# Replacements in a minibinder against an Evtepia DUF6514 protein

A leucine ends the chain of the target, a DUF6514 family protein from Evtepia sp., and marks a site that also includes a proline-rich loop and a second loop of mixed polar and nonpolar residues. All structures and binding effects described here are computed and await experimental confirmation.

Target sequence: MRKLLLGEADLTEWAGDPLTCRYQLLVRTTPPPVCCESYGISVEIVQTGEREEVWDLTVRPDRIQELAEQLIGGGVTPCSLRDIVEDWL

Starting binder, 93 residues: SEEEEIERKLLEDIRRLLDENKSKFNEADKLAAEFLLIAARTVKGTLNKLNILLEIIESWEAESGDPEVLDMIEEIIRKIREARERVKRIRRQ

A model of the two together, with the target as the first chain:
């Protein structure tokens, strides 16, 4: 299992206090002989450590890249992640 | 729960369909079936699982040329899509 930094969204202006969301790619591999990857997303508020993770969203790199761009661009917070992902699935 | 029952029934149907057709599988079919079954047992969350299973089976459909294997694949696609719609309906209530 691996986590890779995707980016950050600075929401300080919206929140009126320091608020940075950090987004990570979650990677899980199936065991041999298949050896395929599945991708998920983690969102963390840097200042508080509040975090939400959703594993195994897609096996397609293009789909997870598109989702990540949408989440970062929208400044999605941990509390919103599950609802957005559920609509996306 | 109702979602767990939908999932259980779907997985039972998938296992049956794979078993009924495994004598027709070439090496690529065997690998795709194995991937489907690994995802079925390791992916957590019913909607996550159904989405991943659909991605795997649709990729298998794109690569298969055997009409009998394709018939099985299309049946599995229908069952996964139906299960996903039922789960989405439950969650909206």
């Amino acid at each position: 299992m691996r986590k890779l930094l995707l980016g950050e969204a600075d929401l300080t202006e919206w929140a009126g206090d320091p608020l940075t969301c950090r987004y990570q790619l979650l990677v899980r591999t199936t065991p041999p002989p298949v050896c395929c990857e599945s991708y998920g997303i983690s969102v963390e508020i840097v200042q508080t450590g509040e975090r939400e993770e959703v594993w195994d969203l897609t096996v397609r790199p293009d789909r997870i890249q598109e989702l990540a761009e949408q989440l970062i661009g929208g400044g999605v917070t941990p509390c919103s992640l599950r609802d957005i992902v559920e609509d996306w699935l | 729960s109702e979602e767990e029952e939908i999932e259980r029934k779907l997985l039972e149907d998938i296992r049956r369909l794979l078993d009924e057709n495994k004598s027709k599988f070439n090496e690529a079919d065997k690998l795709a079936a194995e991937f489907l079954l690994i995802a079925a047992r390791t992916v957590k969350g019913t909607l996550n699982k159904l989405n991943i299973l659909l991605e795997i089976i649709e990729s298998w459909e794109a690569e298969s040329g055997d009409p009998e294997v394709l018939d099985m694949i299309e049946e599995i696609i229908r069952k996964i899509r139906e299960a996903r719609e039922r789960v989405k309906r439950i969650r909206r209530q």

Each mutant is made from, and compared with, the incumbent, the best design so far. Replacements are always in the binder.

## N48->Q

N48->Q, in helix 3, is a large predicted gain for binding. The asparagine hydrogen-bonds to the backbone of target W55 and D56, whereas the glutamine rests against target V54 and D56. Binder I38 also gains contact with target P31, so the extra methylene may let the binder seat differently. This mutant becomes the incumbent.

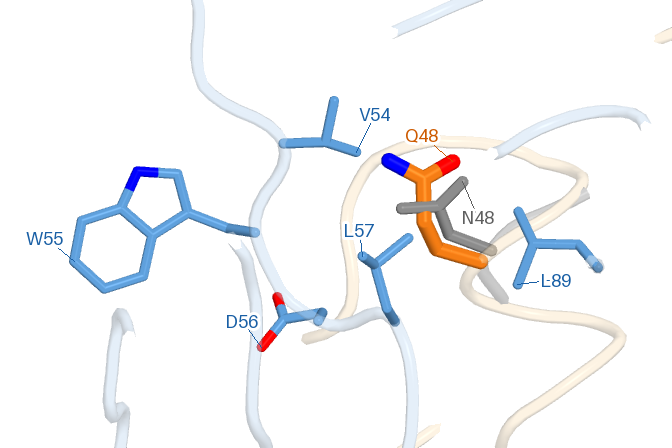
N48->Q near target V54, W55, D56, L57 and L89, with the old side chain gray, the new one orange and target residues blue. These views use one predicted model apiece and draw its polar contacts as dashes; a bond that most other predictions lack is treated as absent in the text.

## V43->E and N51->K

In the model, V43->E with N51->K appears to compromise binding severely. In the incumbent, binder loop residue V43 lies against target D56, while binder N51 hydrogen-bonds to target R63 and the L57 backbone. The mutant cannot be placed reliably. Either new charge could be repelled, glutamate by D56 or lysine by R63.

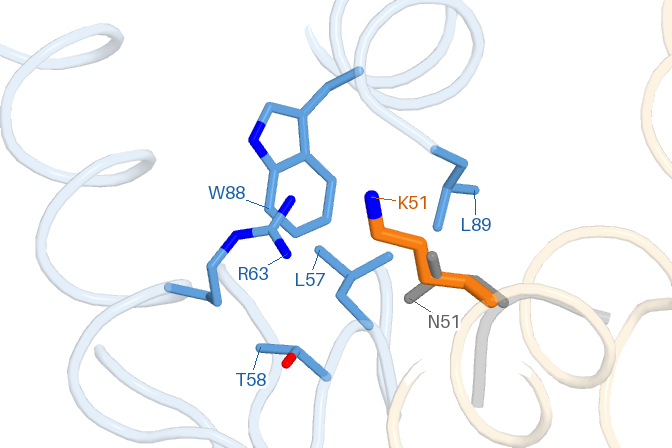
N51->K beside target L57, T58, R63, W88 and L89.

## K44->R and I52->E

K44->R and I52->E together are expected to lower affinity sharply. Binder K44 only grazes target D56, but I52, in helix 3, lies along target D56, L57, T58 and V59. No dependable complex emerges. Burying a carboxylate near D56 is a plausible cause, though neither replacement is tested alone.

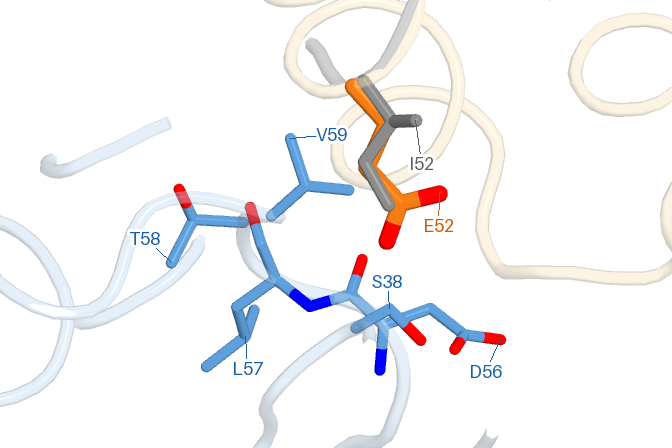
I52->E overlaid on the incumbent's pose, near target S38 and D56 through V59.

## L47->E

The L47->E mutant is predicted to bind far less avidly than the incumbent. The leucine, in helix 3, only brushes target E86 and L89, yet glutamate leaves the binding mode unresolved. An acid may be unwelcome near E86 and the target's terminal carboxylate.

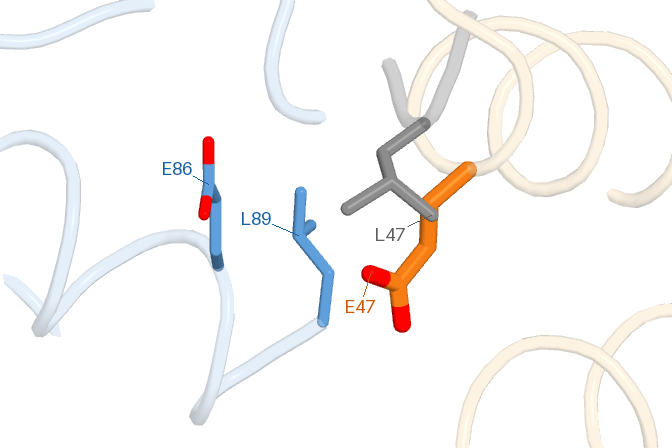
L47->E beside target E86 and L89.

## I52->T and R91->H

I52->T with R91->H seems to diminish computed affinity greatly. Threonine offers less nonpolar surface to target D56 through V59, and histidine is unlikely to preserve the salt bridge from binder R91, in helix 4, to target E86. Either could explain why the mutant finds no convincing placement.

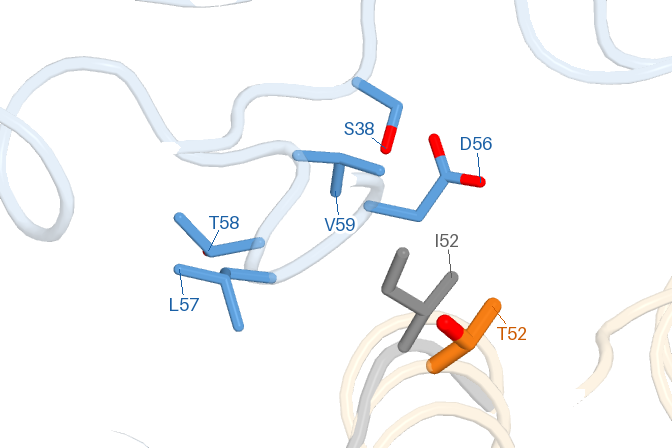
I52->T near target S38 and D56 through V59.

## V43->T and R92->V

For V43->T with R92->V, the predicted verdict is a badly impaired binder. Threonine keeps the valine's contact with target D56, position 92 stays free of persistent target contact, and binder Q48 gains contact with target L89. These contacts do not explain the loss.

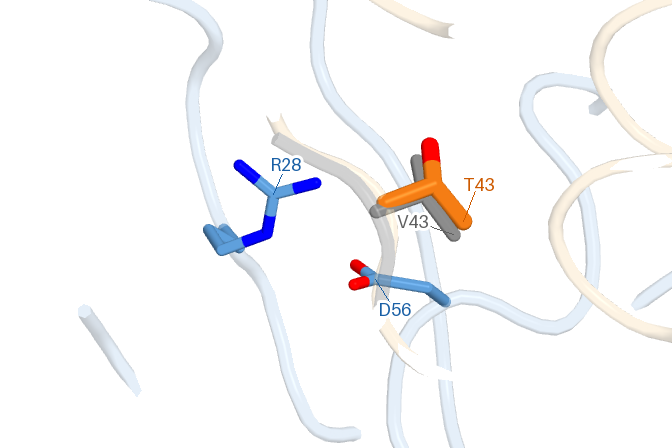
V43->T beside target R28 and D56.

## F25->W and N51->T

F25->W with N51->T is a modelled gain for binding. Neither residue at binder loop position 25 steadily engages the target. In helix 3, threonine gives up the asparagine's hydrogen bonds to target L57 and R63 but stays against target L89.

Elsewhere, binder F35 meets target V59, binder L47 settles against L89, and binder Q48 trades packing on target D56 for a hydrogen bond to its backbone. Binder E34 and I38 lose target P33 and P31, respectively. The rearrangement may underlie the gain, which neither replacement can claim alone. Both are carried forward.

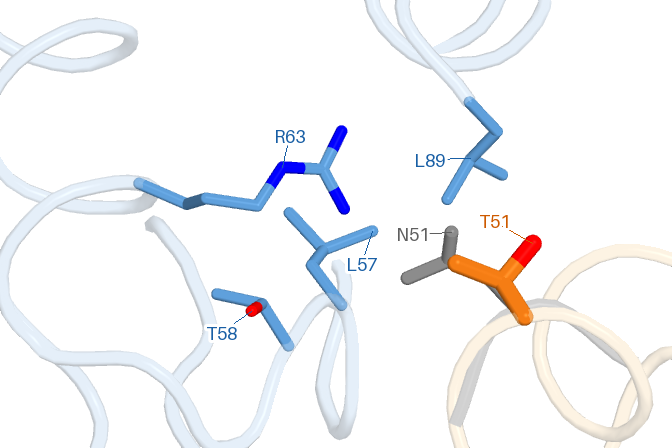
N51->T beside target L57, T58, R63 and L89.

## I38->Y and G45->D

By the calculation, I38->Y with G45->D appears to boost binding. The isoleucine, in helix 2, touches target T30. Tyrosine keeps that contact, reaches target P31 and hydrogen-bonds to target R28, as suits a ring with a polar tip. Binder E34 regains target P33, while binder loop position 45 makes no lasting target contact before or after. Both replacements enter the incumbent.

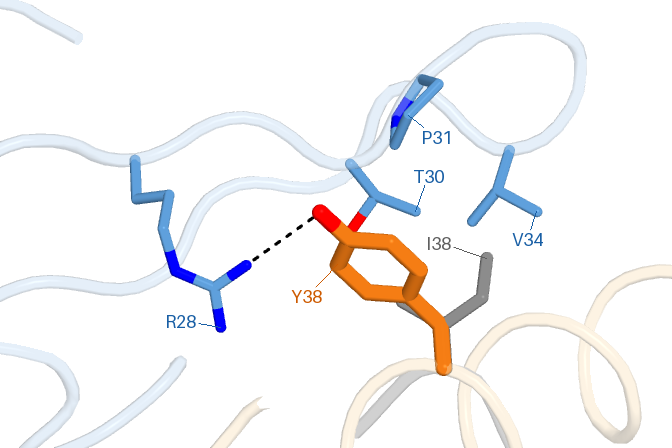
I38->Y among target R28, T30, P31 and V34.

## Y38->M

Y38->M is expected to lower affinity for the target. Methionine still covers target T30 and P31, but target R28 loses its hydrogen bonds from both the tyrosine and binder T42. This single replacement suggests that tyrosine supplies more than nonpolar bulk.

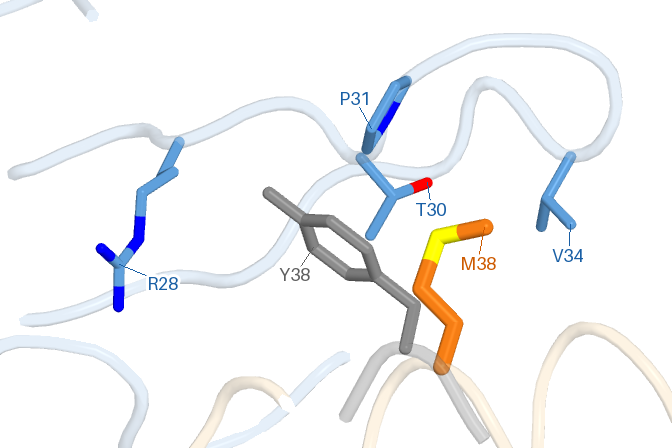
Y38->M among target R28, T30, P31 and V34.

## T42->E and E55->I

The mutant with T42->E and E55->I is predicted to bind much less avidly than the incumbent. Binder T42 hydrogen-bonds to target R28. Binder E55, in helix 3, lies along target T58, V59 and R60, hydrogen-bonds to T58 and the V59 backbone, and forms a salt bridge with target R63. Isoleucine cannot supply those polar links, which may be why no reliable complex is found, although T42->E could contribute.

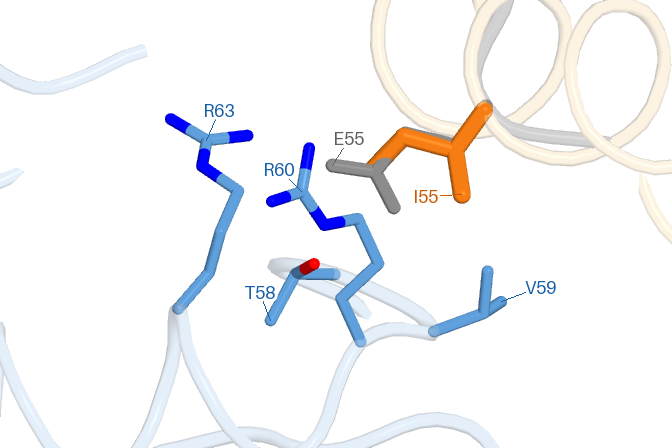
E55->I overlaid on the incumbent's pose, near target T58, V59, R60 and R63.

## V43->S and R84->K

V43->S with R84->K seems to diminish modelled affinity steeply. In helix 4, lysine preserves the arginine's hydrogen bond to the backbone of target L89, but serine loses the valine's contact with target D56. Binder E34, F35 and Y38 also lose their links to target V34, V59 and R28, respectively, suggesting that helix 2 loosens.

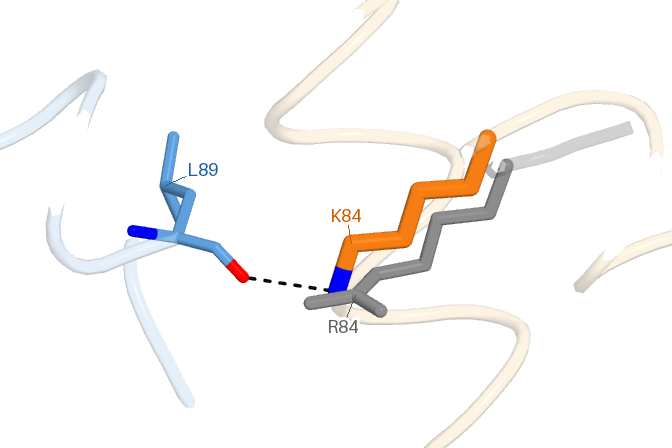
R84->K beside target L89.

## L31->V and V43->F

For L31->V with V43->F, the computed verdict is a greatly impaired binder. The leucine, in helix 2, covers target P33 and V34, whereas the shorter valine scarcely reaches V34. Phenylalanine retains contact with target D56, but binder Y38 and T42 no longer hydrogen-bond to target R28. Lost packing, crowding by the ring, or both may be responsible.

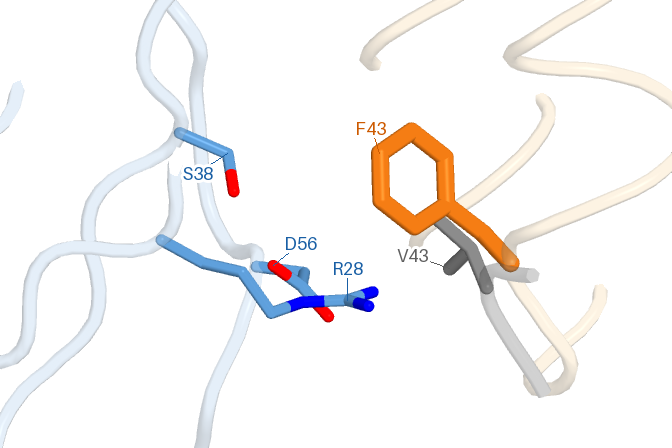
V43->F near target R28, S38 and D56.

## F35->H and Q48->N

F35->H with Q48->N is a predicted loss for binding. In helix 2, histidine keeps the phenylalanine's contacts with target V34 and C36 but not V59. Asparagine retains the hydrogen bonds that glutamine now makes to the backbone of target W55 and D56, yet loses target L57 and L89. Binder R91 also stops packing against target E86. Both new side chains may simply be too small.

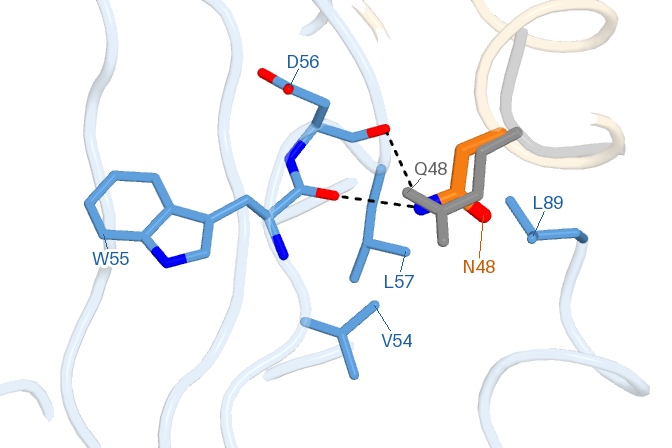
Q48->N near target V54 through L57 and L89.

## Q48->E and K88->I

In the model, Q48->E with K88->I appears to be roughly neutral. Glutamate keeps none of the glutamine's contacts with target W55, D56, L57 and L89, and isoleucine loses the lysine's glancing contact with L89. The binder adopts a different pose, however, so the result does not show that glutamate suits the original interface. The incumbent stays.

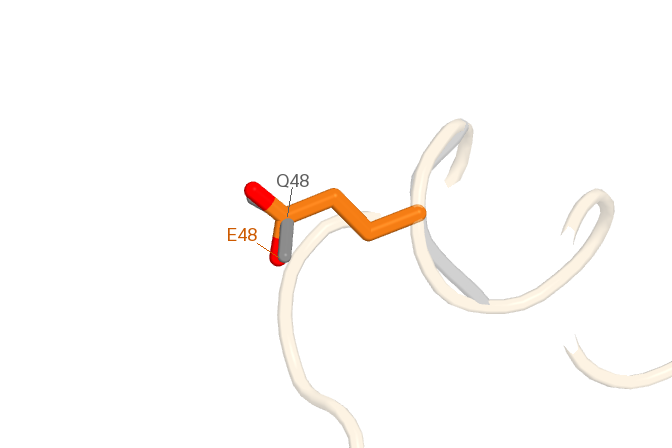
Q48->E with the old binder overlaid on the new pose and no target residue near enough to draw.

## N26->S

N26->S is expected to lower affinity drastically. This binder loop residue has no sustained contact with the target, yet the mutant cannot be positioned with confidence. The contacts offer no explanation, though the asparagine might support the loop's shape.

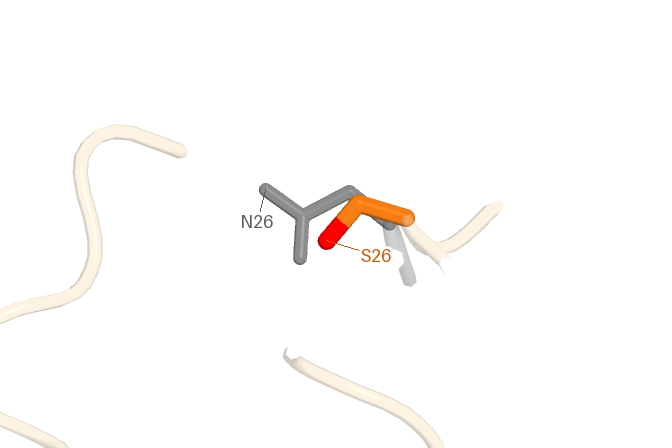
N26->S overlaid on the incumbent's pose, with no target residue near enough to draw.

## V43->Q and Q48->L

The mutant with V43->Q and Q48->L is predicted to bind far less avidly than the incumbent. Leucine preserves packing against target L57 and L89, but its side chain cannot hydrogen-bond to the backbone of target W55 and D56. Binder Q43 only skims those two residues, where valine sat against D56, and binder Y38 and T42 lose their bonds to target R28. The missing hydrogen bonds plausibly contribute.

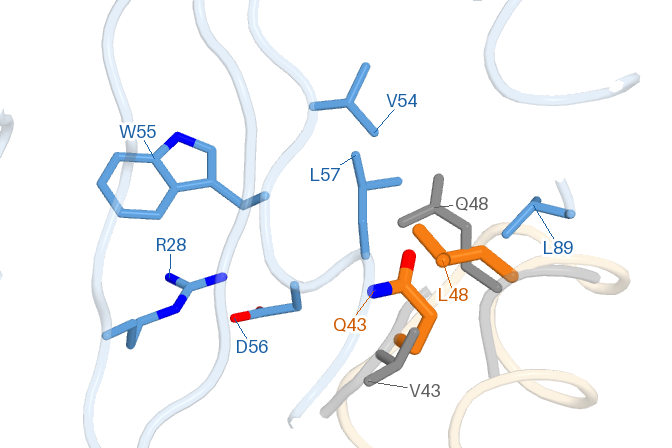
Q48->L and V43->Q near target R28, V54 through L57, and L89.

## E55->F and K88->V

E55->F with K88->V seems to diminish computed affinity severely, and no trustworthy complex results. Phenylalanine cannot reproduce the glutamate's polar links to target T58, V59 and R63. Binder K88 has only marginal contact with target L89, so position 55 is the likelier cause, although it is not isolated.

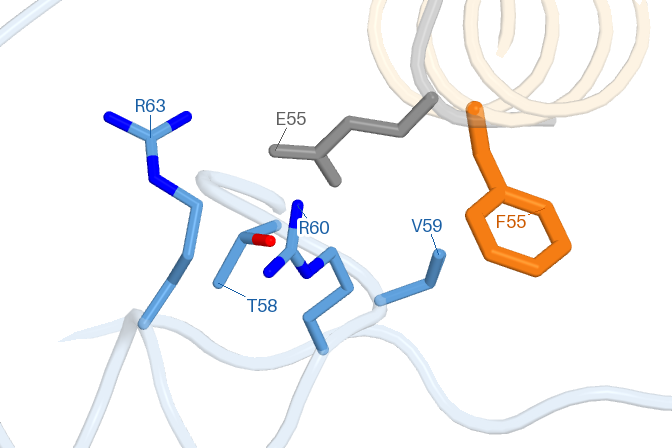
E55->F beside target T58, V59, R60 and R63.

## The resulting design and the target's preferences

The best design overall carries F25->W, I38->Y, G45->D, N48->Q and N51->T, and is predicted to bind far better than the starting binder.

Final sequence: SEEEEIERKLLEDIRRLLDENKSKWNEADKLAAEFLLYAARTVKDTLQKLTILLEIIESWEAESGDPEVLDMIEEIIRKIREARERVKRIRRQ

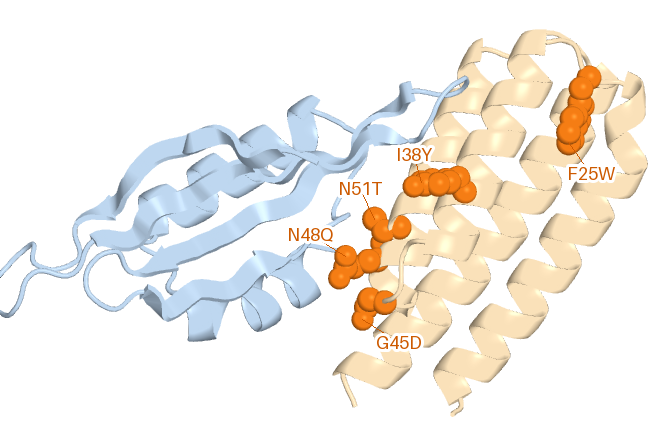
The final complex, with the target pale blue, the binder pale orange and side chains that differ from the start as orange spheres.

Along binder helix 2, the predictions favor nonpolar L31 and F35 around target V34, with the hydroxyl-bearing Y38 and T42 engaging target R28. In helix 3 they favor glutamine at 48, which both packs and bonds to the target backbone, isoleucine at 52 against target D56 through V59, and glutamate at 55 facing target T58 and R63. Binder L47, T51 and R84 surround target L89, while binder R91 pairs with target E86.

The predictions disfavor glutamate at binder position 47, methionine at 38 and serine at 26. Every mutant that replaces binder V43, I52 or E55 also fares far worse, although each carries a second replacement. On that evidence, the favored binder keeps 43 compact and nonpolar, avoids polar side chains at 52, and avoids nonpolar ones at 55.